# Antibody Fv variants against ribosomal protein bL25

The target was large ribosomal subunit protein bL25.

Target sequence: MAFKFNAEVRTAQGKGASRRLRHNGQIPAIVYGGSEEPVSIILNHDELNNAQAHESFYSEVITLVVEGKEVAVKVQAMQRHPFKPKLVHIDFKRA

Starting Fv, with heavy (HC) and light (LC) chains each numbered sequentially: VH: QLQLQESGPGLVKPSETLTLTCTVSGGSIDELIVSWVWIRQPPGKGLEWIGHILDFWMENYNPSLKSRVTVSVDTSKNQFSLKLNSVAATDTALYYCARWIFKYENVSPAIWGQGTLVTVSS VL: QSALTQPASVSGSPGQSITISCTGTSSDPELLDHISWYQQHPGKAPELMIYKVSERASGVSDRFSGSKSGNTASLTISGLQAEDEADYYCSSTEIVKRTVFGGGTKLTVL

Co-folded model of the target and the binder:
Amino acid sequence: MAFKFNAEVRTAQGKGASRRLRHNGQIPAIVYGGSEEPVSIILNHDELNNAQAHESFYSEVITLVVEGKEVAVKVQAMQRHPFKPKLVHIDFKRA
Amino acid sequence: QLQLQESGPGLVKPSETLTLTCTVSGGSIDELIVSWVWIRQPPGKGLEWIGHILDFWMENYNPSLKSRVTVSVDTSKNQFSLKLNSVAATDTALYYCARWIFKYENVSPAIWGQGTLVTVSS
Amino acid sequence: QSALTQPASVSGSPGQSITISCTGTSSDPELLDHISWYQQHPGKAPELMIYKVSERASGVSDRFSGSKSGNTASLTISGLQAEDEADYYCSSTEIVKRTVFGGGTKLTVL
Repeated sequence: MAFKFNAEVRTAQGKGASRRLRHNGQIPAIVYGGSEEPVSIILNHDELNNAQAHESFYSEVITLVVEGKEVAVKVQAMQRHPFKPKLVHIDFKRA
Repeated sequence: QLQLQESGPGLVKPSETLTLTCTVSGGSIDELIVSWVWIRQPPGKGLEWIGHILDFWMENYNPSLKSRVTVSVDTSKNQFSLKLNSVAATDTALYYCARWIFKYENVSPAIWGQGTLVTVSS
Repeated sequence: QSALTQPASVSGSPGQSITISCTGTSSDPELLDHISWYQQHPGKAPELMIYKVSERASGVSDRFSGSKSGNTASLTISGLQAEDEADYYCSSTEIVKRTVFGGGTKLTVL
């Protein structure tokens, strides 16, 4: 299965609290590794939550669209809410 | 220009909880791709990483301390804190807070507080 | 129980070059991909000297250089000066994982 998600770069607004993002149906994530600097991004929670139910999500290369550019990544780690079926954040390593 | 200052008790009794606060001045703690870090150094010994929080949600802790330690951030006070439960004499150390920014996945720059000595004694 | 091993001490004379080693474990080969070096003078906080194995932090003299070969990273200080006398720590940090410090090396300038 080919996974592709639109992502927004989190910007320096001085008030980037993760709780506000999750309240608005968004999930924070980080993209790191390779020859480029790390970037914090925002993804749609329900899209990622549906995708992570497939085993292939954790083994295959995922395409993130960041500011109109495709970035190949793999899931490195995921934090889930301990009591609700919700995601908290995702670590993506560049492939 | 950005500076970090540790504050908290200098003396803590065994089995109690140690709470330290790091105050950030000359800049905002509300930054992305920044780790807010706690490190300690027992007298005459080496540096030991305690834990950090990245982007307000990614918490990582030294496995040897993970069951007793929490790091948290309070953006309204421009501070981050360390909570270490059930302290013992072996927790006596100079405690540092630090701000680490990552360039190509590696720390640069690194800004440290001046450190605060905590003694655990009955 | 550090995964990074350093000699307890090294010494050299003014003007000489010295090298401080930092050896990882064979069970974690990526450990040395993220090596930084810190200098700590007595009574002061550590200062970042080298990151990404070989990159000098801003304002650090080119007398300080880093490298790695196999399972060992090295900090080399050329043209030793009295102010280089300090404790030196290697560390490994991955942005989303843990940080490990070596045990530290005391450099004495004779």

All structures and binding effects described here were predicted by computation, and none was measured.

## CDR-H1 and CDR-H2

Changing HC Asp30 to Lys, in CDR-H1, gave a predicted loss against the starting Fv, which remained the parent sequence. The aspartate had only grazed target Gly14, and the variant could not be placed reliably on the target. A positive charge may have been unwelcome so near target Lys15.

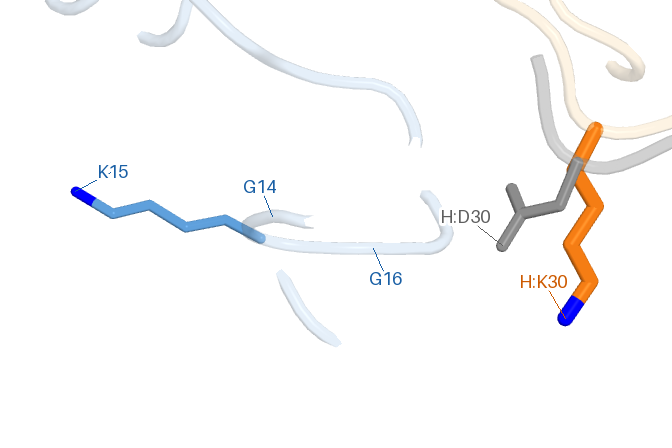
HC Asp30 to Lys near target Gly14, Lys15 and Gly16, with the old side chain gray, the new one orange and target residues blue. The close-ups each come from a single predicted structure, whose polar contacts are dashed; the description keeps to bonds found in a majority of the models.

HC Ile33 to Leu, in the same loop, also brought a predicted loss. Isoleucine had rested against target Ile30, Pro38, Val39 and Ser40, whereas leucine yielded no dependable complex. Since the two are equal in size, this patch probably suited the β-branched shape of isoleucine.

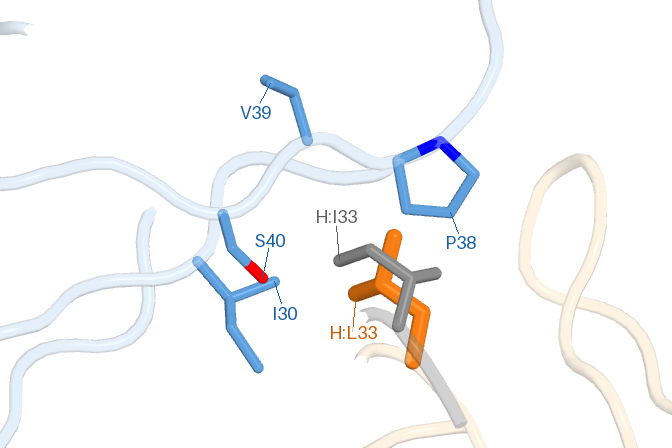
HC Ile33 to Leu, with target Ile30, Pro38, Val39 and Ser40.

In CDR-H2, HC Leu54 to Pro produced a predicted loss. Leucine had made only marginal contact with target Ile30, and the variant's binding mode was uncertain. Proline restricts the backbone and lacks an amide hydrogen, so it may have distorted the loop.

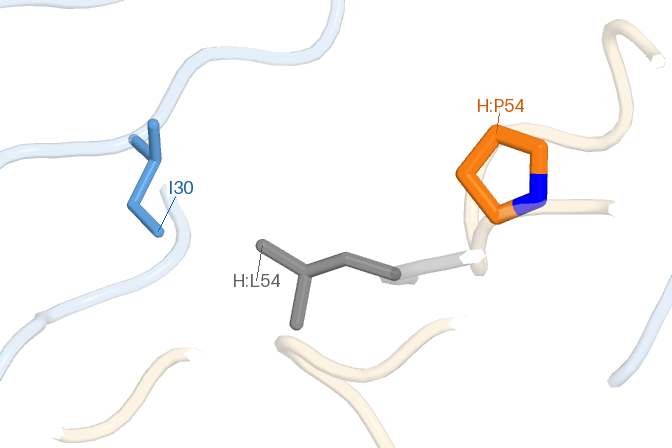
HC Leu54 to Pro, with target Ile30.

## CDR-L3

LC Val96 to Tyr was a predicted loss. Valine had packed against target Tyr32 and Asp91, both on strands, and no reliable arrangement emerged with tyrosine. That surface may have left too little room for an aromatic ring.

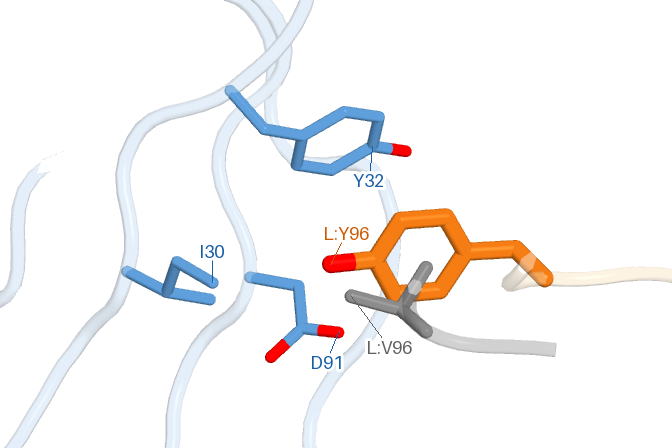
LC Val96 to Tyr, with target Ile30, Tyr32 and Asp91.

Next door, LC Ile95 to Gly led to a predicted loss. Isoleucine had covered target Ile30, Tyr32 and Pro38, while the glycine variant had no well-defined position on the target. Removing the side chain probably sacrificed hydrophobic packing and loosened the loop.

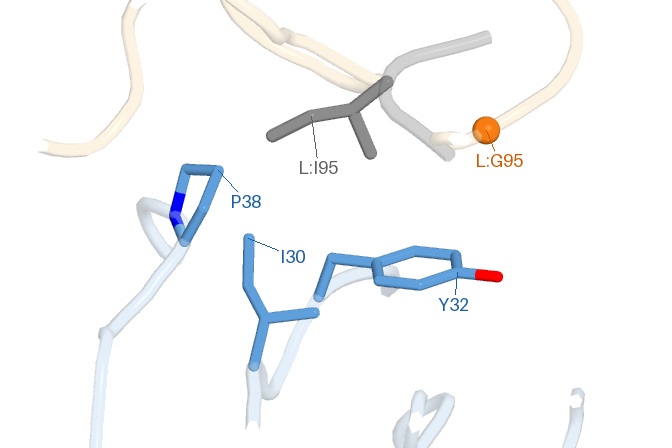
LC Ile95 to Gly, with target Ile30, Tyr32 and Pro38.

## The HC loops facing target Arg10 and His89

HC Leu32 to Tyr, in CDR-H1, resulted in a predicted loss. Leucine had lain against target Arg10. The larger ring may have fitted poorly there, although the variant's model was too uncertain to show this.

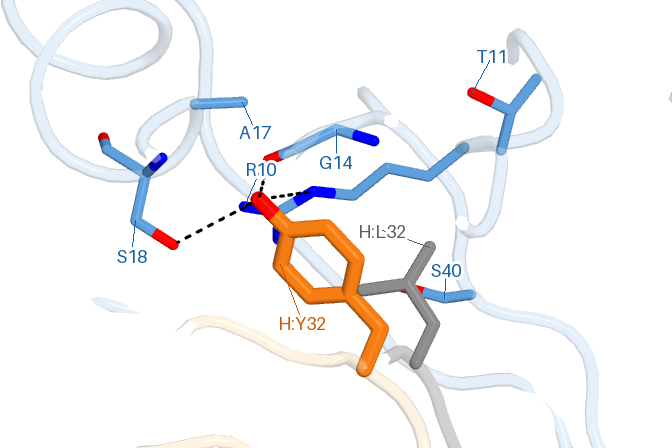
HC Leu32 to Tyr, with target residues including Arg10, Thr11 and Ser40.

HC Trp57 to Val, in CDR-H2, gave a predicted gain. Tryptophan had contacted target Arg10, Ser18, Pro28 and His89. Valine kept only Ser18 and His89, but the backbone of HC Asp55 acquired a hydrogen bond to target Arg10. The smaller residue may have let the loop settle against the arginine, outweighing the lost packing. This variant became the parent sequence.

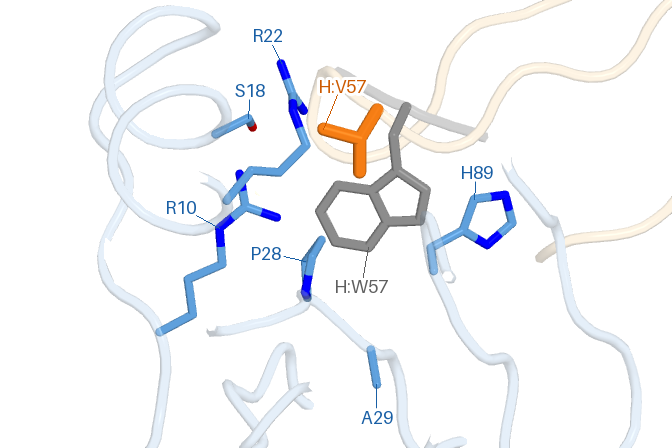
HC Trp57 to Val, with target residues including Arg10, Ser18, Pro28 and His89.

HC Met58 to Tyr left predicted binding about the same. Methionine had touched target Ala29, Ile30 and His89, whereas tyrosine lay against His89 and Asp91 and hydrogen-bonded to the latter. HC Lys103 gained a salt bridge to target Glu37, but HC Tyr104 lost its backbone hydrogen bond to that residue, and LC Val96 lost contact with target Ile30. These exchanges apparently cancelled out, and methionine was kept.

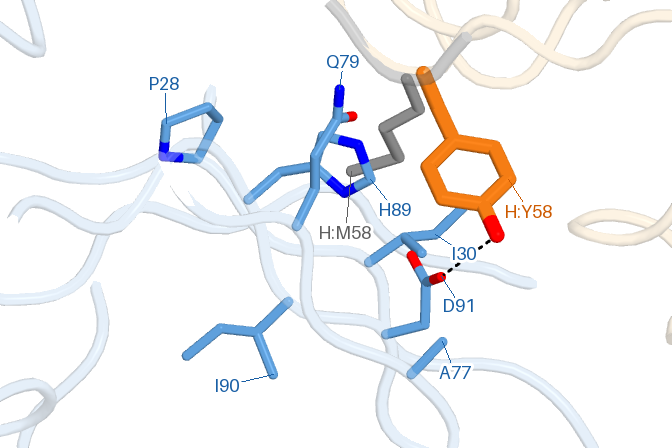
HC Met58 to Tyr, with target residues including Ile30, His89 and Asp91.

HC Leu32 to Lys caused a large predicted loss. In the parent sequence, leucine now nestled against target Arg10, Thr11, Ala12 and Ser40, and with lysine no trustworthy complex was found. A positive charge beside Arg10 plausibly replaced nonpolar packing with repulsion.

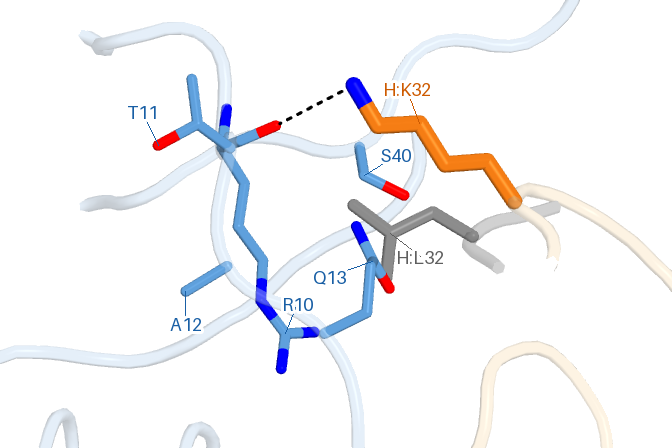
HC Leu32 to Lys, with target Arg10 through Gln13 and Ser40.

## CDR-L3 and CDR-H3

LC Glu94 to Ile, in CDR-L3, came out as a predicted loss. Glutamate had packed against and hydrogen-bonded to target Tyr32, and had formed a salt bridge with target Lys93. Isoleucine, which can supply neither polar interaction, made no lasting contact. The HC Tyr104 backbone bond to target Glu37 and the LC Ile95 contact with target Pro38 also disappeared, suggesting a wider shift.

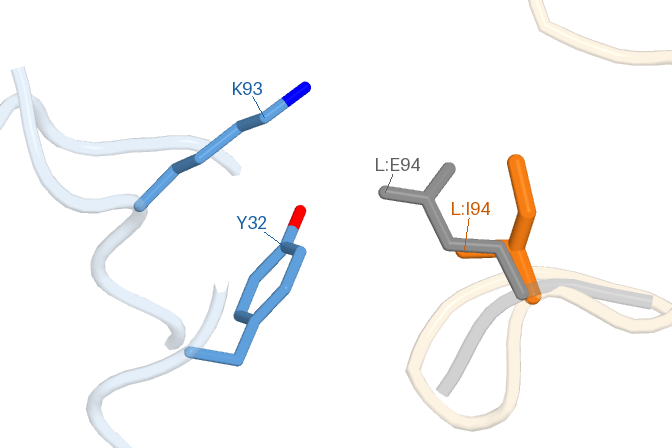
LC Glu94 to Ile, with target Tyr32 and Lys93.

HC Ile101 to Lys, in CDR-H3, produced a predicted gain. Neither residue touched the target consistently, and the salt bridge from LC Glu94 to target Lys93 was lost, so the contacts did not explain the result. The change was carried forward, giving a parent sequence with both HC Val57 and HC Lys101.

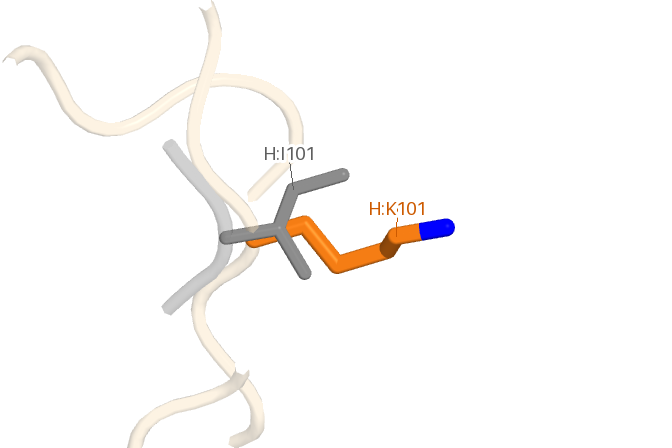
HC Ile101 to Lys, with no target residue near enough to be drawn.

## Around target Arg10, Ser18 and Asp91

HC Phe56 to Tyr, in CDR-H2, brought a large predicted loss. Phenylalanine had only brushed target Arg10 and Ser18, while tyrosine leaned on target Ala17. LC Glu30 gained a salt bridge to target Lys93, but HC Asp30 came away from target Ala12. Accommodating the added hydroxyl may have disturbed how CDR-H1 met the target.

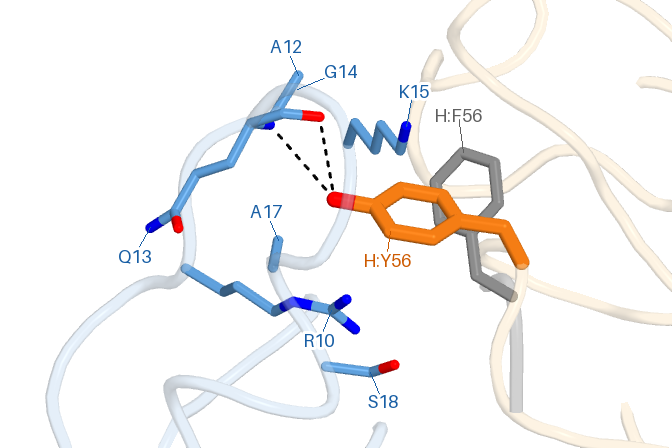
HC Phe56 to Tyr, with target residues including Arg10, Ala12, Ala17 and Ser18.

HC Leu32 to Tyr, repeated in the current parent sequence, showed a large predicted loss. Tyrosine retained all of leucine's packing partners and added a hydrogen bond to target Arg10, but the bond between that arginine and the HC Asp55 backbone vanished. The new interaction may have displaced a more useful one.

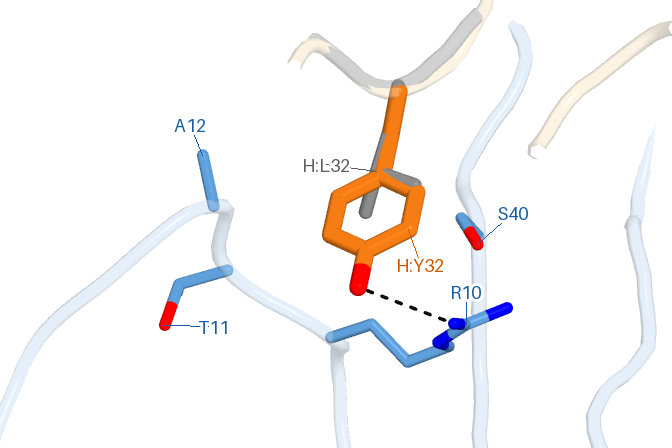
HC Leu32 to Tyr, with target Arg10, Thr11, Ala12 and Ser40.

For LC Val96 to Trp, the result was a large predicted loss. Valine had sat against target Ile30, Tyr32 and Asp91. Tryptophan instead contacted Ala77 and Asp91, hydrogen-bonding to the latter, and LC Ile95 also lost its contact with target Ile30. As with tyrosine here, bulk was the likely problem, apparently pushing CDR-L3 off the hydrophobic patch.

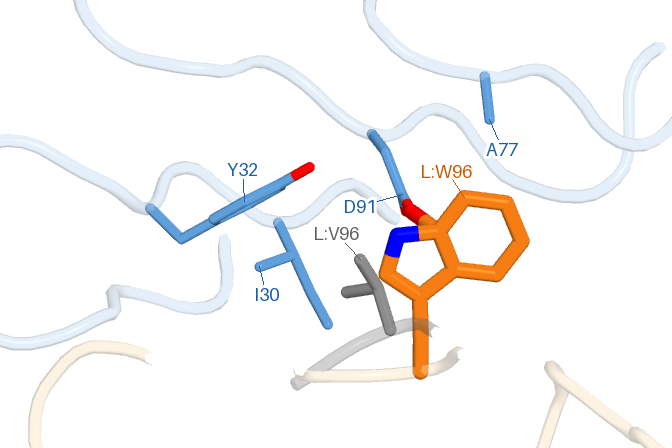
LC Val96 to Trp, with target Ile30, Tyr32, Ala77 and Asp91.

HC Phe56 to Arg gave a predicted loss. In place of phenylalanine's faint contacts, arginine hydrogen-bonded to target Ser18 and the backbone of target Gly14, but it also put positive charge close to target Arg10. HC Asp30 again lost its packing against target Ala12. Both polar replacements thus seemed to unsettle CDR-H1, with repulsion a possible further cost for arginine.

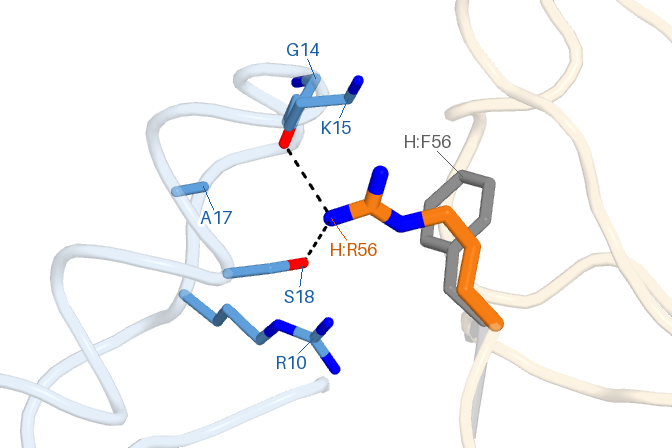
HC Phe56 to Arg, with target residues including Arg10, Gly14 and Ser18.

Changing HC Leu32 to Ile led to a large predicted loss. Isoleucine reached the same target residues as leucine, yet HC Asp30 lost both its contact with target Ala12 and its hydrogen bond to the target Gly14 backbone. Branching nearer the backbone may have shifted the loop. Together with the tyrosine and lysine variants, this suggested a site fitted closely to leucine's shape.

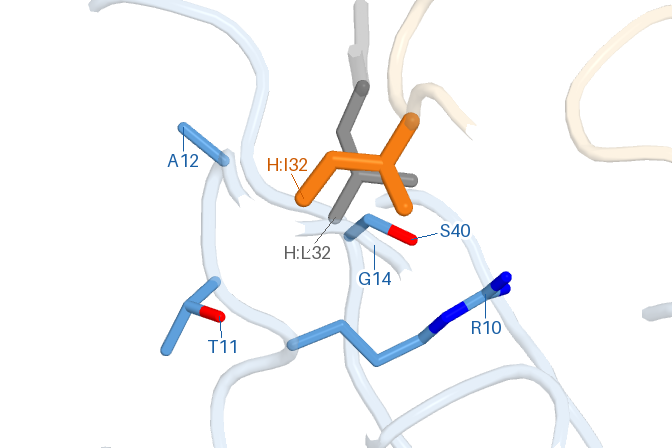
HC Leu32 to Ile, with target Arg10, Thr11, Ala12, Gly14 and Ser40.

## CDR-H3 and the target's acidic loop

HC Phe102 to Ser was a large predicted loss. Phenylalanine had scarcely reached target Glu37, and serine contacted target Pro38. Elsewhere, HC Leu32 parted from target Ser40, LC Val96 parted from target Ile30, and the HC Tyr104 backbone bond to target Glu37 broke. Such scattered effects suggested that the ring supported the arrangement of the binding loops.

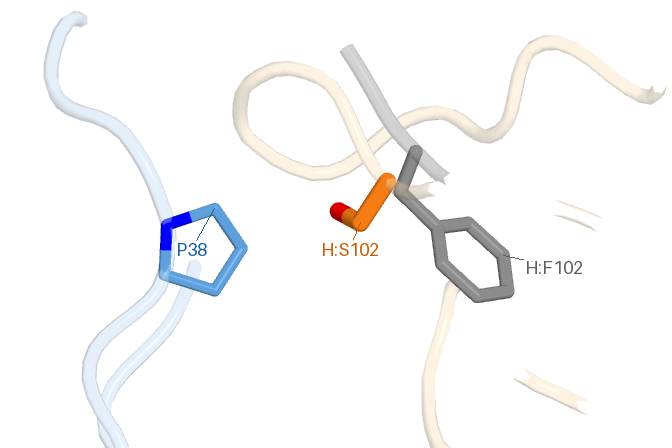
HC Phe102 to Ser, with target Pro38.

HC Tyr104 to Gly made no appreciable difference to predicted binding. The ring's packing along target Ser35, Glu36 and Glu37 was gone, but the backbone hydrogen bond to Glu37 survived, and HC Glu105 gained a salt bridge to target Lys93. Either the ring contributed little or the salt bridge may have compensated. The parent sequence kept its tyrosine.

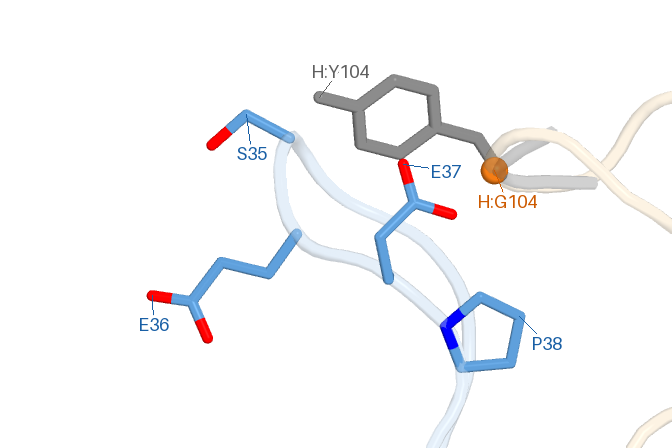
HC Tyr104 to Gly, with target Ser35, Glu36, Glu37 and Pro38.

## The whole interface

The best-ranked variant carried HC Trp57 to Val and HC Ile101 to Lys. It showed a large predicted gain over the starting Fv, and its interface was modelled with moderate confidence.

Final sequence: VH: QLQLQESGPGLVKPSETLTLTCTVSGGSIDELIVSWVWIRQPPGKGLEWIGHILDFVMENYNPSLKSRVTVSVDTSKNQFSLKLNSVAATDTALYYCARWKFKYENVSPAIWGQGTLVTVSS VL: QSALTQPASVSGSPGQSITISCTGTSSDPELLDHISWYQQHPGKAPELMIYKVSERASGVSDRFSGSKSGNTASLTISGLQAEDEADYYCSSTEIVKRTVFGGGTKLTVL

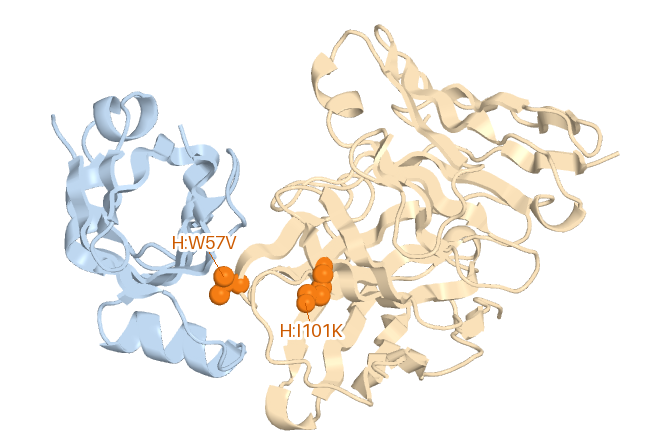
The final complex, with the target pale blue, the binder pale orange and side chains that differ from the start shown as orange spheres.

The predictions favored a binder that covered target Ile30, Tyr32 and Pro38 with β-branched hydrophobic residues: HC Ile33, LC Ile95 and LC Val96. Beside that patch, they preferred LC Glu94, which could hydrogen-bond to target Tyr32, over nonpolar isoleucine.

Along the target loop from Arg10 to Gly14, they favored acidic HC Asp30, leucine specifically at HC position 32, and nonpolar HC Phe56. Compact valine at HC position 57 was preferred to tryptophan and came with a backbone hydrogen bond from HC Asp55 to target Arg10. In CDR-H3, HC Lys101 and HC Phe102 were favored despite little direct contact. HC position 58 tolerated tyrosine, and HC position 104 tolerated glycine, with its backbone still bonded to target Glu37.

The predictions argued against aromatic bulk at HC position 32 or LC position 96, positive charge at HC positions 30, 32 and 56, proline at HC position 54, and trimming LC Ile95 or HC Phe102. Even swaps between leucine and isoleucine in CDR-H1 were predicted losses, and new side-chain hydrogen bonds brought no predicted gain where existing contacts were given up.